# Designing a minibinder for a HigA family antidote protein

The binder covers a largely helical surface of the target, a HigA family addiction module antidote protein from Pseudomonadota. Phenylalanines and aliphatic side chains form a nonpolar patch there, bordered by glutamates, a histidine and a threonine-glycine loop.

Target sequence: MRKTSRSRTTTKSAGVRTPTHRISTHPGEILKEEFLDPHGLSINRAASLMRVTADRVSKITRRERSITADTAMRLSRLLGTTAEFWLNLQMAYDLSKARQEIYKKVEREVIPLAEDVA

Starting binder, 68 residues in three helices: SKKEERKKKFLISQGFLLAKRAARENGLSKEEIKEFLEELFEKNFEIKVSEKTVDKLVDSVWDIVQSE

Folding the sequences together gives this model.
């Protein structure tokens, strides 16, 4: 196994995880551990302030639900970040997971246009 | 304003926590920690943070991560 697999240029982006982790950190983990827990903000209280169900926030923090644009906008309003902060974290997670789980299926099923054209 | 200053202070503290996590997880150099914080504050939080403050945060993150 090579020990030099880290890409330095991809670790600069705060909202984007790189191939140095097999699956990037889910944004729900960031929400819970870095924003909610340090301020003593419960899942129920956060959901109430965001005007969403506690189930939605709970599932996000347990990595069982994605952060949508609607949720990202509510989080940005509540916490003072941009919505893009949350969406970029979600994108990094989704792509890292997809690379692990479905890339071979996509590679098999979808032929690059350049290869299909003679 | 007082609201904007409170928001900025909150987000600076969040930036510190996020930088610590990133530095631990990825083994970031001081320069990489600084780039992380600058991008975070500028693009993801959209707050203006002085270079002096960023440099202090970098030193604090570095010292903590190295002591672990």
């Amino acid at each position: 196994m090579r020990k030099t697999s880290r890409s330095r240029t991809t670790t600069k982006s705060a909202g984007v995880r790189t191939p140095t982790h097999r699956i990037s950190t889910h944004p729900g983990e960031i929400l819970k551990e870095e924003f909610l827990d340090p301020h003593g903000l419960s899942i129920n209280r956060a959901a109430s302030l965001m005007r969403v169900t506690a189930d939605r926030v709970s599932k996000i923090t347990r990595r069982e639900r994605s952060i949508t644009a609607d949720t990202a906008m509510r989080l940005s309003r509540l916490l003072g970040t941009t919505a893009e902060f949350w969406l970029n974290l979600q994108m990094a997670y989704d792509l890292s997971k997809a690379r692990q789980e479905i890339y071979k299926k996509v590679e098999r099923e979808v032929i690059p246009l350049a290869e299909d054209v003679a | 304003s007082k609201k904007e200053e409170r928001k900025k202070k909150f987000l600076i503290s969040q930036g510190f926590l996020l930088a610590k996590r990133a530095a631990r997880e990825n083994g970031l150099s001081k320069e990489e920690i600084k780039e992380f914080l600058e991008e975070l504050f500028e693009k993801n939080f959209e707050i203006k943070v002085s270079e002096k403050t960023v440099d202090k945060l970098v030193d604090s993150v570095w010292d903590i991560v190295q002591s672990e």

All structures and effects on binding are computed, with each outcome judged from a predicted interface rather than measured. Each round mutates the binder and compares the result with the baseline, the best design so far.

## Round 1: L18R

Binder L18, in helix 1, rests against target I30, E34, F35 and F85. How does arginine fare here?

The predicted effect is negative, so leucine stays. The variant cannot be placed reliably on the target, probably because a charge suits these mostly nonpolar surroundings poorly, despite nearby E34.

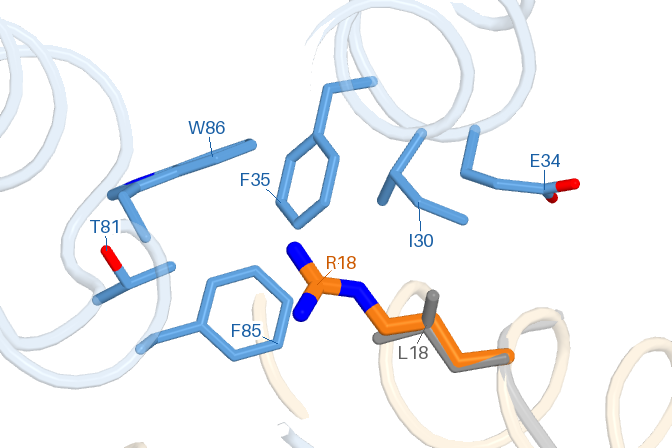
L18R overlaid on the baseline pose near target I30, E34, F35 and F85, with the old side chain gray, the new one orange and target residues blue. Each close-up shows one of several predicted models, with close polar atoms joined by dashes; only those that persist from model to model count as bonds in the text.

## Round 2: T53E

Binder T53, in helix 3, has no lasting contact with the target. What does glutamate do there?

The variant ranks higher and becomes the baseline. E53 makes no lasting contact either, so the contacts leave this gain unexplained.

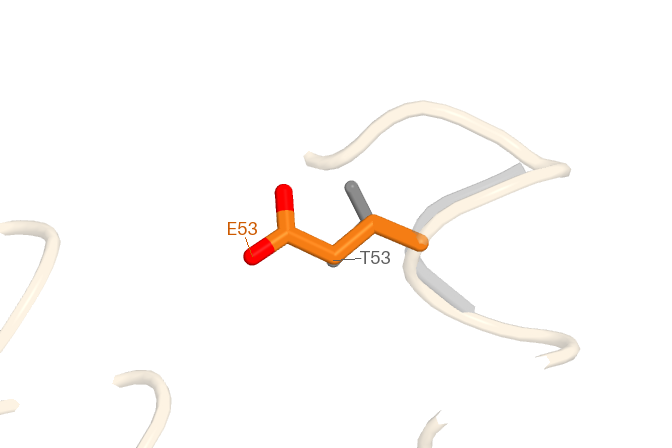
T53E, with no target residue close enough to show.

## Round 3: L18R

With E53 in place, binder L18 still meets target I30, E34, F35 and F85. How does arginine do in this background?

It ranks far lower and is dropped. Again no dependable pose emerges, consistent with a penalty for burying charge.

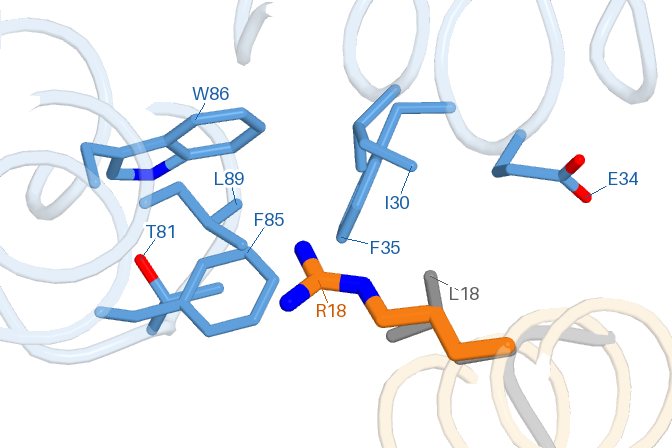
L18R overlaid on the baseline pose near target I30, E34, F35 and F85.

## Round 4: Q14T

Binder Q14, in helix 1, touches target F35 and hydrogen-bonds to H39 and the E34 backbone. What happens with the shorter threonine?

The predicted effect is strongly positive, and T14 joins the baseline. It keeps only the F35 contact. Binder F45 now reaches F35 too, while binder R21 stops pressing against E34 but keeps its salt bridge. A smaller side chain may allow nonpolar packing worth more than the lost hydrogen bonds.

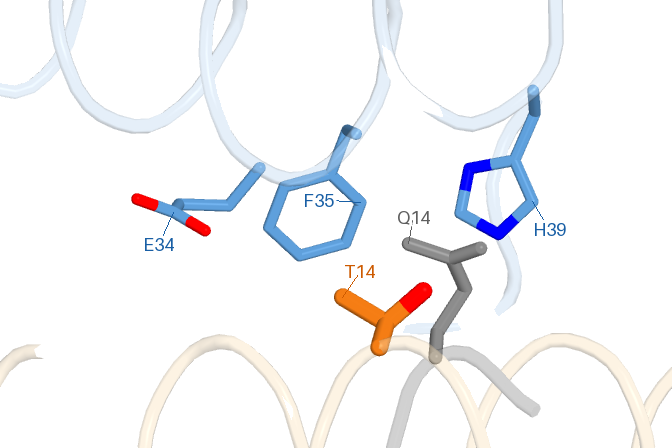
Q14T beside target E34, F35 and H39.

## Round 5: E35D

Binder E35, in helix 2, forms no stable target contact. Does shortening it to aspartate matter?

The predicted effect is neutral, and E35 stays. Aspartate keeps the charge and likewise holds no contact.

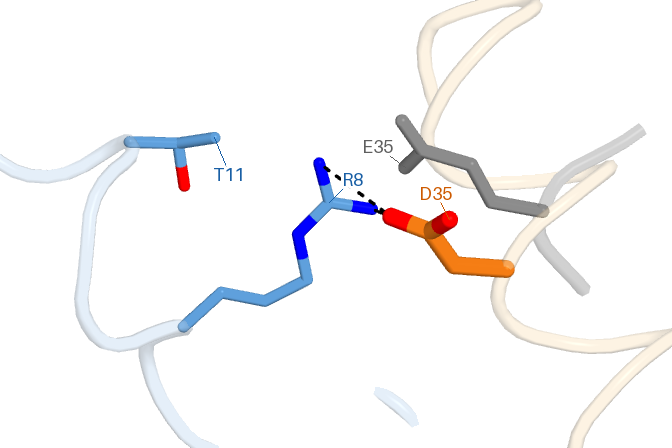
E35D near target R8 and T11.

## Round 6: R21H

Binder R21, in helix 1, forms salt bridges with target E29, E33 and E34 and touches I30. How does histidine compare?

It ranks lower, so arginine remains. The binder shifts, with H21 contacting target I23 and I30 and hydrogen-bonding to T25. Short and mostly uncharged, histidine probably cannot replace arginine's pairing with the glutamates.

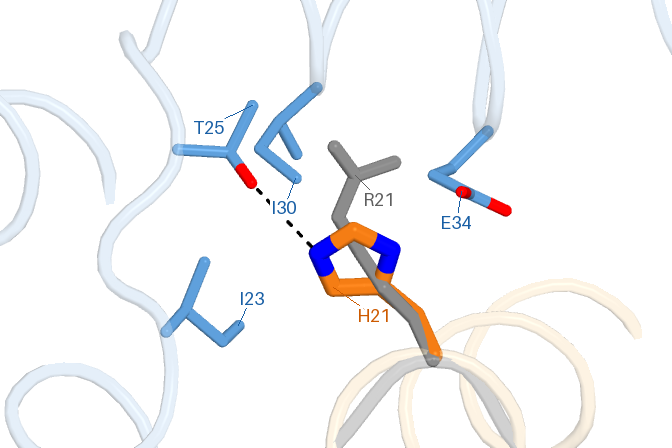
R21H near target I23, T25, I30 and E34, with the old binder overlaid on the new pose.

## Round 7: T14Q+E53T+W62Y

Binder T14 touches target F35, while E53 and W62 in helix 3 hold no contacts. What follows from restoring two starting residues and adding tyrosine at 62?

The predicted effect is strongly negative, and none of the mutations is kept. The pose moves, Q14 regains its hydrogen bonds, and binder F45 loses target F35. T53 and Y62 stay unengaged. Undoing two earlier gains could explain the fall, leaving the tyrosine's role unknown.

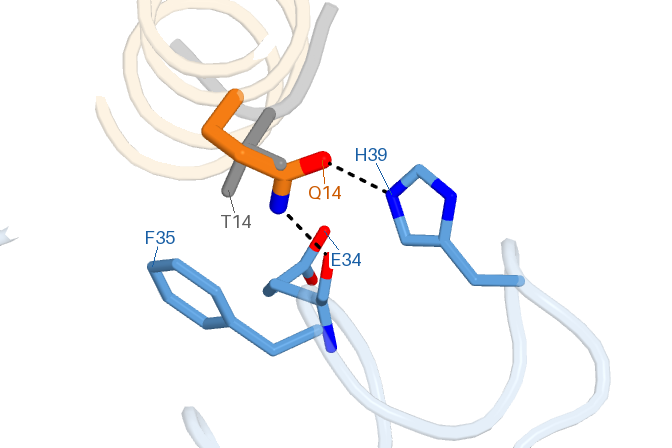
T14Q beside target E34, F35 and H39.

## Round 8: V54I

Binder V54, in helix 3, lies away from the target. What does the slightly larger isoleucine bring?

The ranking is about the same, and V54 stays. I54 is also clear of the interface.

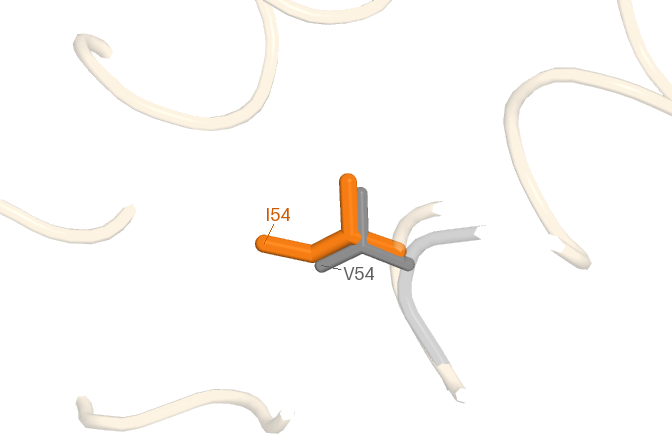
V54I, with no target residue within drawing range.

## Round 9: N26S

Binder N26, in helix 1, only grazes target R8 and T9. How does serine fare?

The predicted effect is negligible, so N26 remains. Serine makes no lasting contact, suggesting that those glancing touches contribute little.

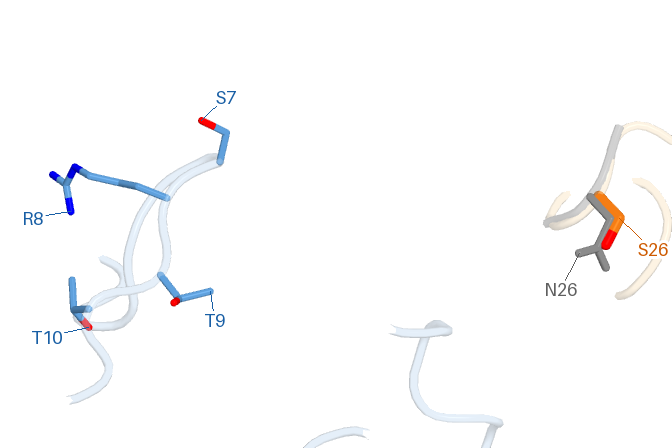
N26S near target S7, R8, T9 and T10.

## Round 10: L11T

Binder L11, in helix 1, lies against target G80. What happens when it becomes threonine?

The variant ranks far lower and is discarded. T11 loses G80, which binder F45 now touches while leaving target F85. Binder L18 loses target I30, and binder N44 loses a backbone hydrogen bond to target T82. Leucine's reach onto the glycine loop seems to steady the wider interface.

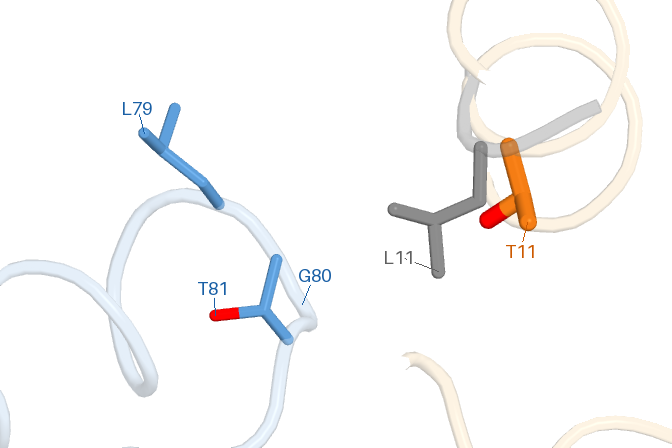
L11T beside target L79, G80 and T81.

## Round 11: T14A+L18M+W62E

Binder T14 touches target F35, binder L18 meets target I30, E34 and F35, and binder W62 has no stable partner. How do alanine, methionine and glutamate do together?

Their predicted effect is positive, and all three enter the baseline. In a shifted pose, A14 keeps F35, M18 adds F85 to leucine's contacts, and E62 stays unengaged. Binder S13 gains target H39, while binder R21 loses target I30. A small residue beside a flexible nonpolar one may fit the patch better, but no single mutation can be credited.

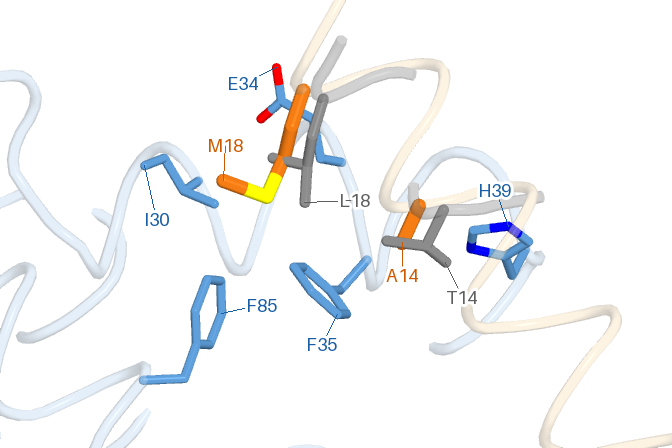
L18M and T14A among target I30, E34, F35, H39 and F85.

## Round 12: K7R

Binder K7, in helix 1, leans on target G80. Does arginine change the picture?

It ranks about level, so lysine stays. R7 keeps the contact and hydrogen-bonds to the G80 backbone, and binder E25 gains a hydrogen bond to target T25. These bonds may add little because water competes for them.

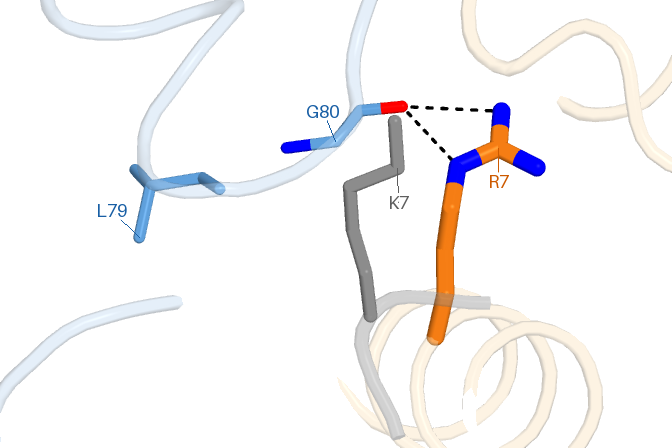
K7R beside target L79 and G80.

## Round 13: A14K

Binder A14 sits against target F35. What does lysine do here, with target E34 nearby?

The predicted effect is strongly negative, and alanine remains. No trustworthy pose is found. As with glutamine, a long polar side chain probably fits badly where threonine and alanine find room.

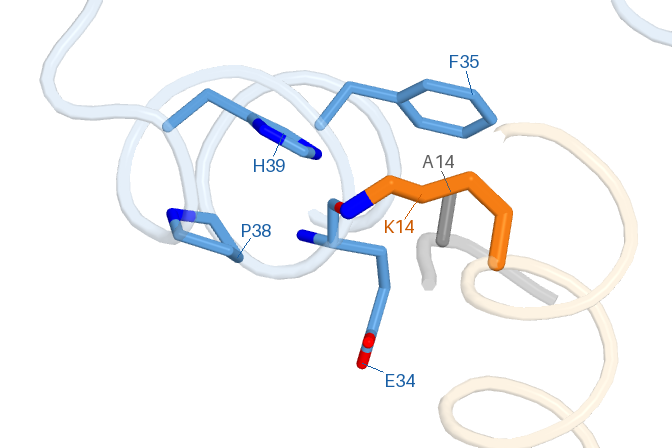
A14K near target E34, F35, P38 and H39.

## Round 14: M18Y+E25S+F45S

Binder M18 contacts target I30, E34, F35 and F85. Binder E25, in helix 1, pairs with target R22 through a salt bridge and a backbone hydrogen bond. Binder F45, in helix 2, meets target F35, T81 and F85. How does replacing all three turn out?

The design ranks far lower and is dropped. Its placement on the target is uncertain. Tyrosine may crowd the patch, while the serines remove a charge and an aromatic ring, but these effects cannot be separated.

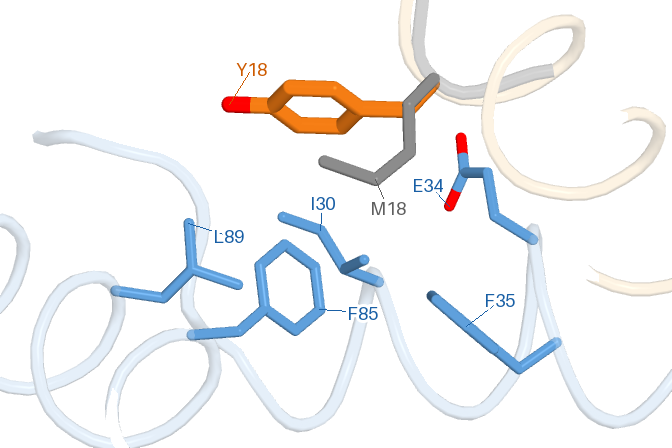
M18Y overlaid on the baseline pose near target I30, E34, F35 and F85.

## Round 15: E31Q

Binder E31, in helix 2, has no persistent target partner. Does removing its charge matter?

The ranking hardly moves, and E31 stays. Glutamine finds no partner either.

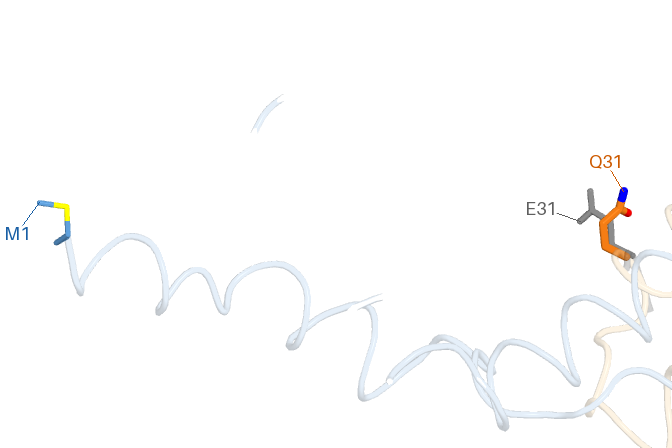
E31Q near target M1.

## Round 16: E32G

Binder E32, also in helix 2, holds no target contact. What happens with glycine, which tends to loosen helices?

The predicted effect is neutral, so E32 remains. G32 makes no contact, and a new hydrogen bond from binder E25 to target T25 brings no evident benefit.

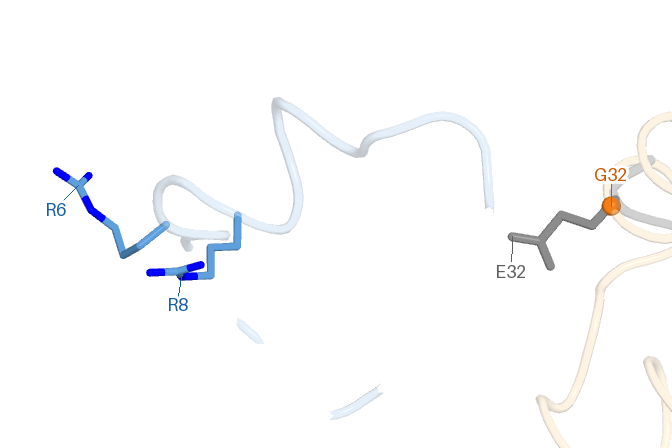
E32G near target R6 and R8.

## Round 17: E32D

How does aspartate fare in place of the same unengaged binder E32?

It ranks about the same and is not adopted. D32 also lacks contacts, so this position seems tolerant.

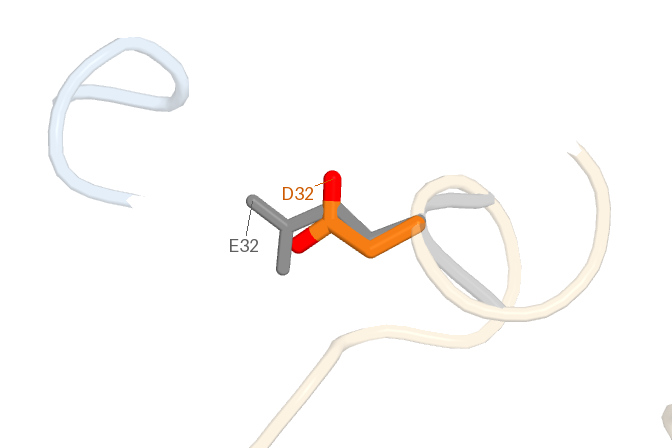
E32D with the old binder overlaid on the new pose and no target residue close enough to show.

## Round 18: N44G

Binder N44, in helix 2, makes backbone hydrogen bonds with target T82 and touches F85. What follows from removing its side chain?

The predicted effect is negligible, and N44 stays. G44 loses F85 but keeps the T82 bonds, while binder R21 regains target I30. The backbone appears to do most of the work here.

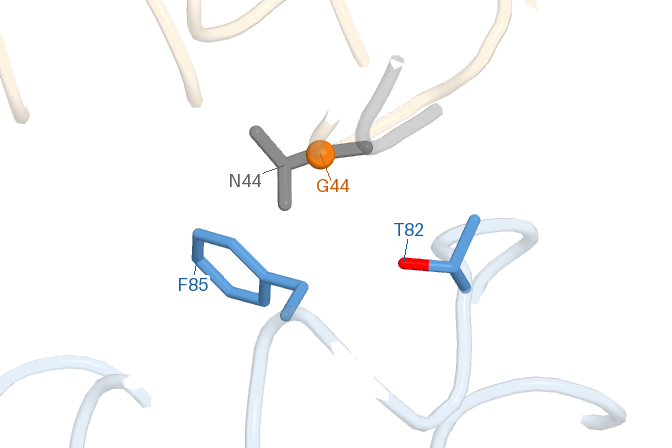
N44G beside target T82 and F85.

## The resulting design

The best design comes from round 11 and differs from the start by Q14A+L18M+T53E+W62E. It ranks far higher than the start, and its interface is predicted with confidence.

Final sequence: SKKEERKKKFLISAGFLMAKRAARENGLSKEEIKEFLEELFEKNFEIKVSEKEVDKLVDSVEDIVQSE

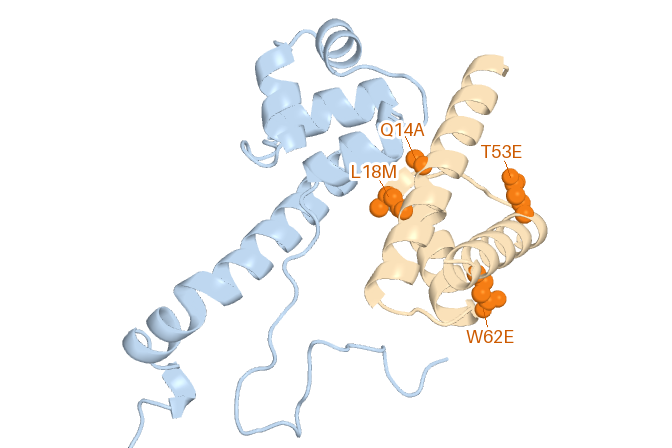
The final complex, with the target pale blue, the binder pale orange and the mutated side chains as orange spheres.

## What this target wants

The predictions favor nonpolar cover over target I30, F35 and F85, supplied by methionine or leucine at binder 18, a small alanine or threonine at 14, and F45. Binder F10 and L40 add to this cover, though neither is varied here.

Around the patch, they favor leucine at binder 11 against target G80 and arginine at binder 21 facing target E29, E33 and E34. In the final model, binder 44 holds target T82 through its backbone, and binder E25 pairs with target R22. Glutamate at binder 53 is favored for reasons the contacts do not reveal.

The predictions argue against arginine at binder 18, long polar side chains at 14, threonine at 11 and histidine at 21. Extra hydrogen bonds alone do not raise the ranking, and neither do most changes away from the interface.